Our target is a FimG homolog from Escherichia coli, a relative of the subunits that build bacterial pili. The site is mostly β-strand, and our 63-residue minibinder pairs two of its own strands with it, backbone to backbone.

Here is the target: MSLTDCPAETSAVTAIVTGSTDNTGYYKNEGTAENIQIELRDDQDATLKNGDSKTVIVDEITRNAQFPLKARAITVNGNASQGTIEALINVIYTWQ

And here is the starting binder: DPDDPNDVDDEYEFNGGVPVAKLAKKKKGKKRRYRLILKETVERDKDGKLKIVDAKVTVEVLD

The two are predicted to dock like this:
Amino acid sequence: MSLTDCPAETSAVTAIVTGSTDNTGYYKNEGTAENIQIELRDDQDATLKNGDSKTVIVDEITRNAQFPLKARAITVNGNASQGTIEALINVIYTWQ
Amino acid sequence: DPDDPNDVDDEYEFNGGVPVAKLAKKKKGKKRRYRLILKETVERDKDGKLKIVDAKVTVEVLD
């Protein structure tokens, strides 16, 4: 996710990711596929669970930043089915 | 990646056409809220592995 027009004099923006989870602690699938969870990762393959945050650096010249996100479909308990995946992920950007 | 045969191997990255969050030229102490809406289809391939097809992401401004 690209961030533009970051506030003046701000050198960093903190992104907080939240969403509905199931009993595995990963993000819940609201679609039809059974036994599937959504895992978010950053560009370093670090998992971003519900309520986790990451701070990204604002380019001083462009006033832009990047918040890289990857989504994976996983099956913690196995027995995943075909179907649809739907997930709603809230991203809250904050700065000082 | 687990070695579970029911694991879905494919990753979907939000990069490449990912929506832009415009934080605006506001004073410090503000925050902005966005919602990413991930919609995908899971199908089995020829080998019986689950595979993601038709992945889409949209962004909603919640603010």

Every structure and outcome here is predicted by computer, and none is measured. Each step makes substitutions in the binder and is compared with the best design so far, which we'll call the reference.

We begin with L50G, which seems to diminish predicted affinity sharply. Binder L50, in the third strand, rests against target A80, S81 and Q82. With glycine there, the model cannot place the binder reliably. The lost packing probably matters, and glycine may also loosen the strand.

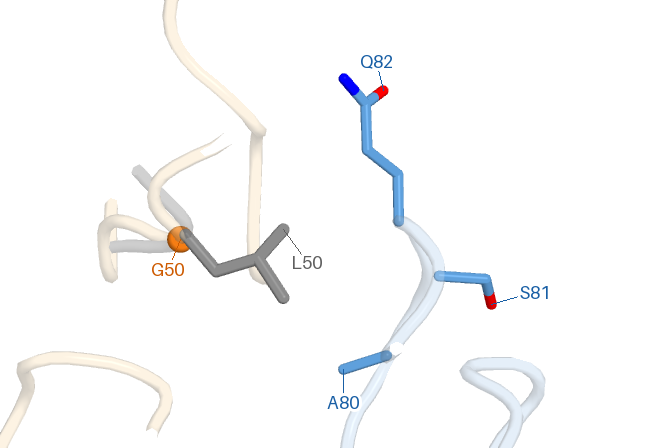
L50G beside target A80, S81 and Q82, with the old side chain in gray, the new in orange and target residues in blue. Each close-up shows one of several predicted models, with close polar atoms joined by dashes; a bond that most other predictions lack is treated as absent in the text.

The model says D7E/A21K leaves the interface about as strong as before. Binder position 7, in a loop, only grazes the target with either acid. In the helix, K21 gives up alanine's backbone hydrogen bonds to target S2 and T4 and its contact with Y93. New backbone bonds, from binder N6 and V8 to target A80 and T75, may compensate.

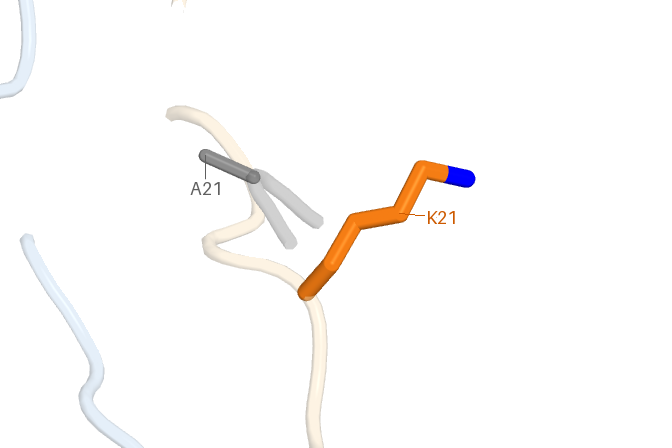
A21K, with the old binder laid onto the new pose and no target residue close enough to draw.

The K39T variant is predicted to bind much the same. Binder K39, in the second strand, lies against target E86, which threonine only brushes. That suggests the lysine's positive charge adds little, even beside an acid.

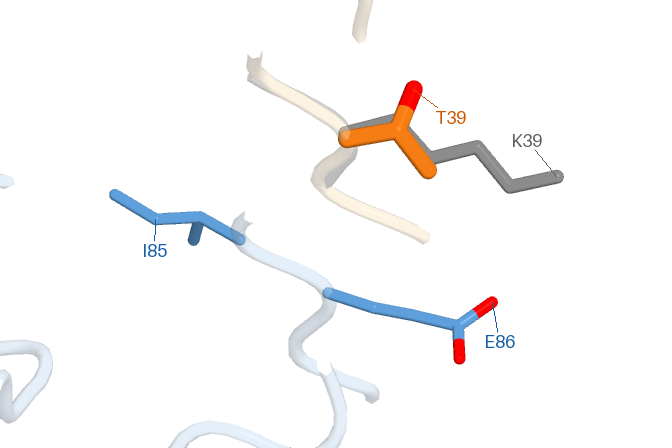
K39T beside target I85 and E86.

E13D seems to enhance affinity in the prediction. This first-strand position touches target K70 with either acid, but now binder E11 and F14 reach that lysine too, and binder N15 hydrogen-bonds to the backbone of target M1. Perhaps the shorter side chain lets its neighbours settle closer while keeping the charge. We carry E13D forward as the reference.

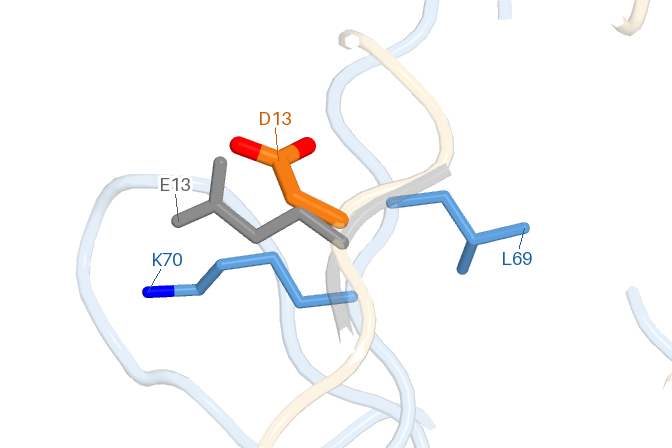
E13D beside target L69 and K70.

The model says D13M/Y34L/E43N weakens the interface. Binder M13 still meets target K70, but without a complementary charge. Binder L34 keeps the backbone bond to target V91 and the contact with Y93, but loses M1, while position 43 stays peripheral. Either the missing acid or the missing ring could be responsible.

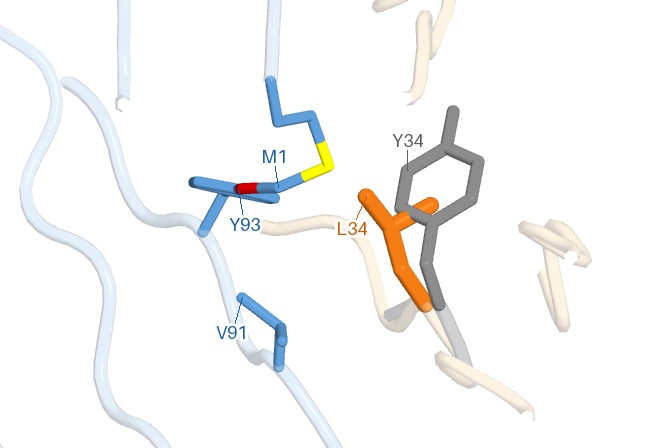
Y34L beside target M1, V91 and Y93.

For F14A/L23E/L36V, predicted binding is worse. Binder L23 sits among target L3, C6, V13, Y93 and W95, and of those, glutamate keeps only W95. Binder A14 loses the ring's packing against target L69, K70 and A71, and binder V36 falls short of target M1 and V91. Both keep their backbone bonds, so strand pairing apparently needs nonpolar side chains to support it, though we can't single out one substitution.

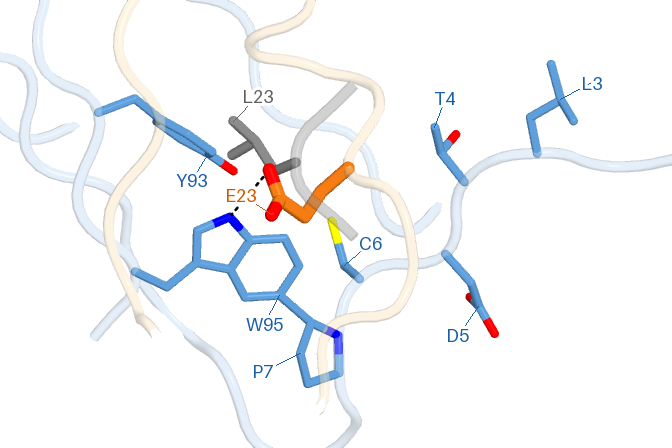
L23E among target L3, C6, Y93 and W95.

R33W/L62Y seems to diminish computed affinity. Binder W33 keeps arginine's contact with target I92 and adds N90, while binder position 62 loses its faint touch on N90. These contacts don't explain the decline.

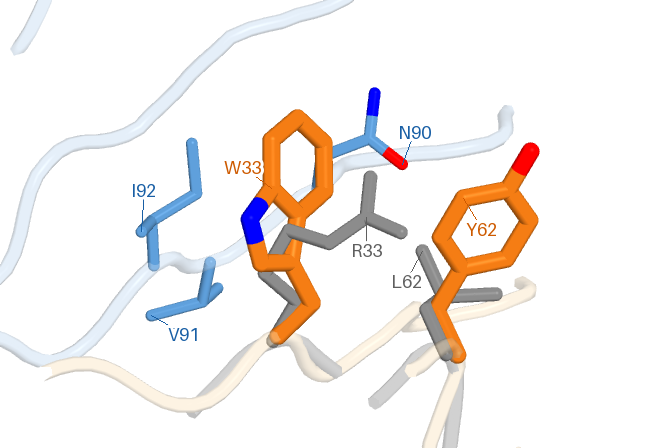
R33W/L62Y with target N90, V91 and I92.

According to the model, Y12H/F14Y/R35K weakens the interface. Binder H12 preserves the backbone bond to target A71. Binder Y14 still touches A71 but loses target L69 and K70, backbone bond included, and binder K35 lacks arginine's hydrogen bond to target N90. The added hydroxyl may fit poorly in a nonpolar spot, but the lost bond to N90 could matter too.

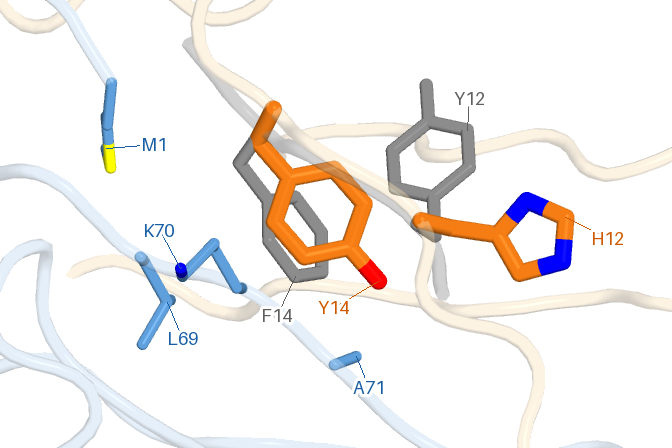
Y12H and F14Y with target M1, L69, K70 and A71.

The A24K/K30N variant is expected to bind no differently. Binder position 24 holds target D5 as before, with no evident benefit from the opposite charge. In the loop, binder N30 trades lysine's contact with target Q96 for another hydrogen bond to the W95 backbone.

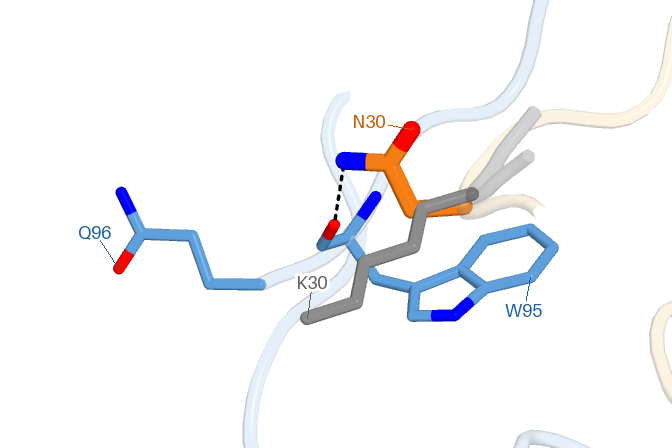
K30N beside target W95 and Q96.

K30N alone seems to leave predicted affinity intact. Again the asparagine stays against target W95, bonds to its backbone and lets go of Q96, and here the binder backbone also bonds to target T94. It looks like an even exchange, and we keep the reference.

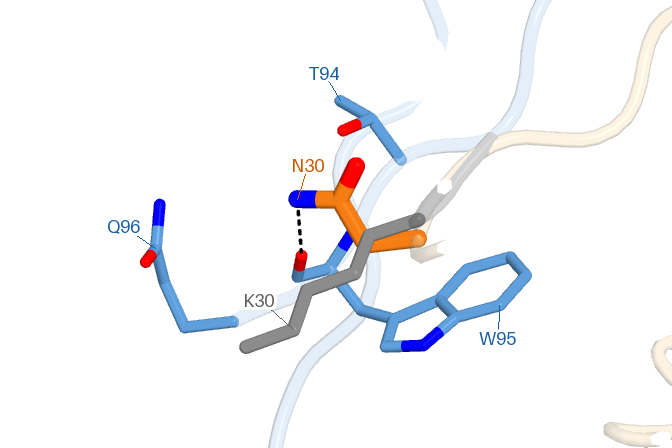
K30N beside target T94, W95 and Q96.

The model says L23F/K30D/R35F weakens the interface. Binder F23 reaches only target P7 and W95, suggesting that the rigid ring fits less well than leucine. Binder D30 largely disengages from target W95 and Q96, and binder F35 lies against target L88 and N90 but cannot make arginine's hydrogen bond. Any of these could contribute.

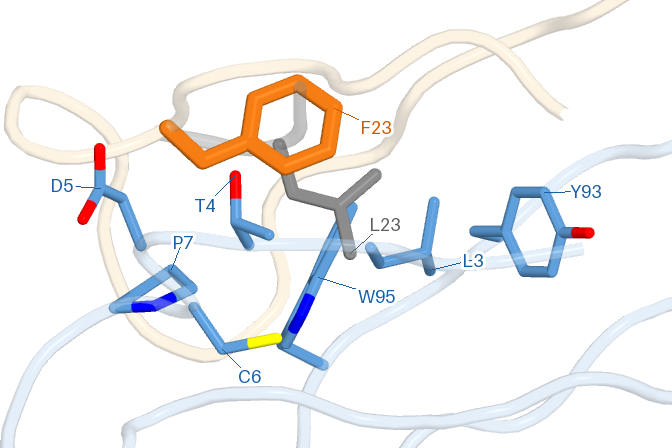
L23F among target L3, C6, P7, Y93 and W95.

For L36W/E40L, modelled binding is about the same. Binder W36 extends beyond leucine's partners, target M1 and V91, to V17, F67, L69 and I89, and hydrogen-bonds to Y93. Binder L40 holds target I85 just as glutamate does. So there appears to be room for a large ring, though losses elsewhere, such as binder R33 leaving target I92, may offset it.

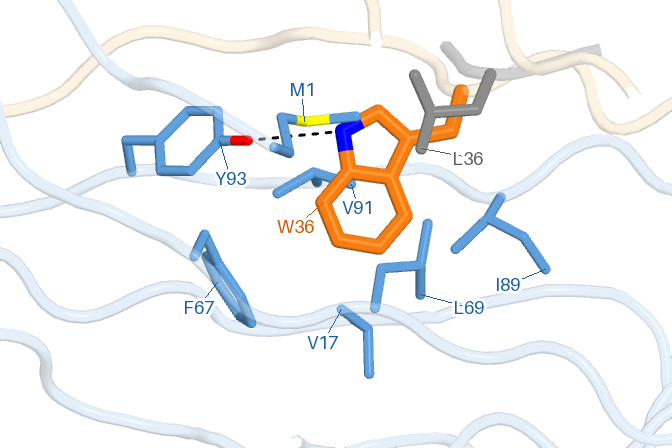
L36W among target M1, V17, F67, L69, I89, V91 and Y93.

L23K seems to diminish predicted affinity. The lysine leaves the patch around target Y93 and W95 and merely skims V58, and the binder shifts its pose. This step isolates position 23, and the likely lesson, consistent with the glutamate variant, is that a charge suits this hydrophobic patch poorly.

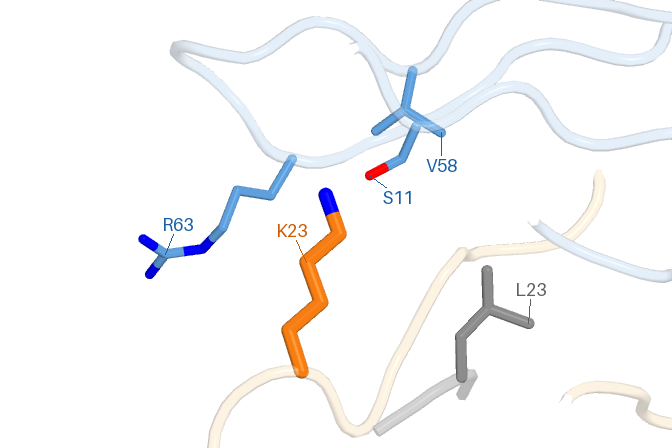
L23K with target S11, V58 and R63, the old binder laid onto the new pose.

The model says D7R/K39T strengthens the interface. Where binder D7 scarcely reaches target T75, arginine hydrogen-bonds to its backbone and lies along T75 and G78. Next door, binder N6 gains backbone bonds to target N79 and A80, while binder T39 keeps the contact with target E86. Since K39T alone makes little difference in the starting design, the long arginine is the likelier cause. Both substitutions join the reference.

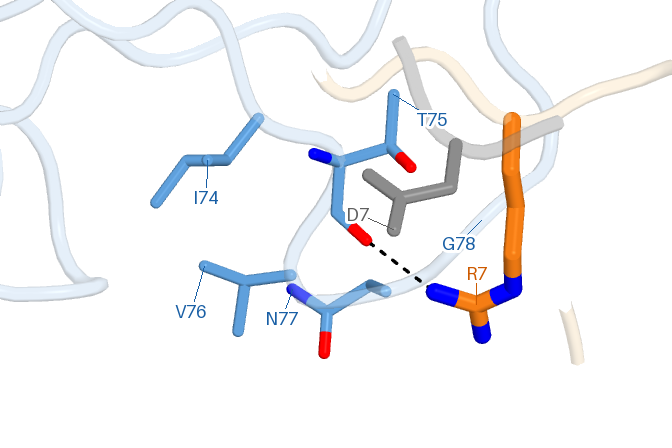
D7R beside the target stretch from I74 to G78.

The G16L/I52V/V61D variant is predicted to bind better. Binder G16 has no stable partner, whereas leucine pairs its backbone with target F67 and sets its side chain against V91 and Y93. Binder V52 loses isoleucine's contact with target I85, and position 61 stays off the interface. Binder E11 also moves its salt bridge from target K70 to R41. Leucine bridging the two target strands is a plausible explanation, although nothing isolates it. We carry all three forward.

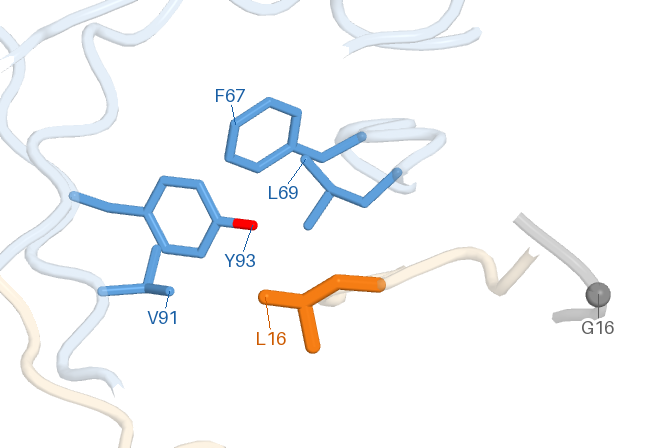
G16L with target F67, L69, V91 and Y93, the old binder laid onto the new pose.

D13F/V18Y/V20L seems to diminish modelled affinity. Binder position 18 keeps its backbone bond to target A65, and position 20 stays against target V58 and R63. Binder F13 leans on target K70, which aspartate now hardly reaches. Elsewhere, binder L23 loses target Y93, and binder K30 its packing against target W95. The cost may lie in those indirect losses or in removing the acid.

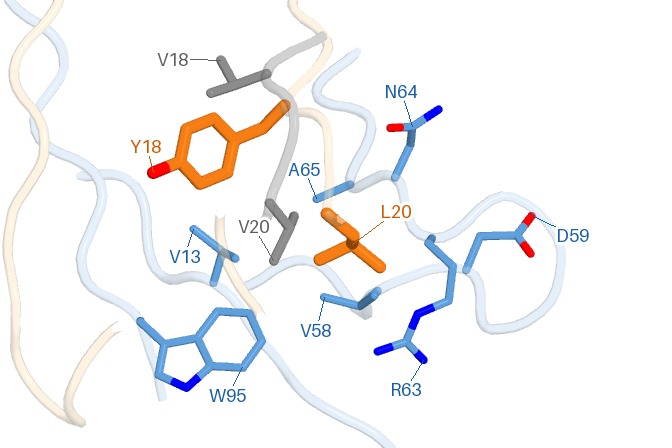
V18Y and V20L near target V58, R63, N64 and A65.

The model says V18K leaves the strength of the interface about the same. Binder position 18 loses its backbone bond to target A65, while binder E11 and D13 regain their contacts with target K70. These changes may cancel, and the reference stands.

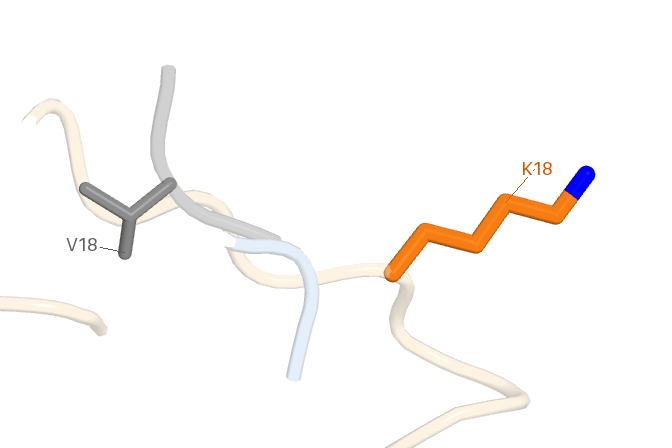
V18K, with the old binder laid onto the new pose and no target residue near enough to show.

The best design of the series is therefore D7R/E13D/G16L/K39T/I52V/V61D. It has a confidently modelled interface and is predicted to bind far better than the start.

Here is its sequence: DPDDPNRVDDEYDFNLGVPVAKLAKKKKGKKRRYRLILTETVERDKDGKLKVVDAKVTVEDLD

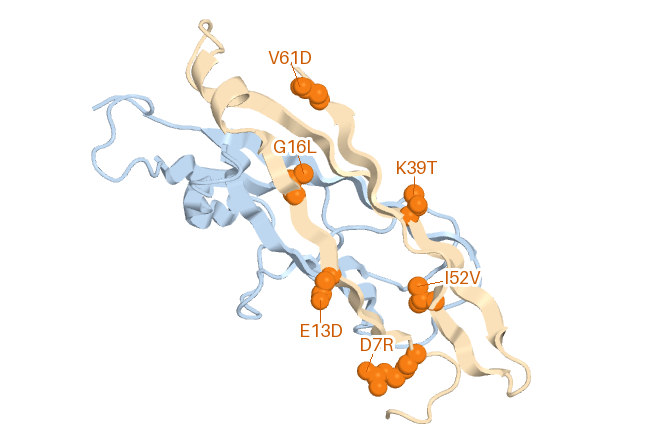
The whole complex, with the target in pale blue, the binder in pale orange and side chains that differ from the start as orange spheres.

So what does this target want? The predictions favor two binder strands, one paired along target A65 to T75 and the other along G83 to Y93, supported by nonpolar side chains. On the binder, that means phenylalanine at 14, leucine at 16 and 23 near target Y93, leucine or something larger at 36, and leucine at 50 against the target's A80 to Q82 loop. The evidence is most direct for 23 and 50, each substituted alone.

Among the binder's polar positions, the predictions favor a short acid at 13, probably arginine at 7 to reach target T75, and possibly arginine at 35 to bond with target N90. Binder position 30 accepts lysine or asparagine, and 39 lysine or threonine. The predictions argue against glycine at 50, a charge at 23, and adding aromatic bulk simply because it touches more of the target.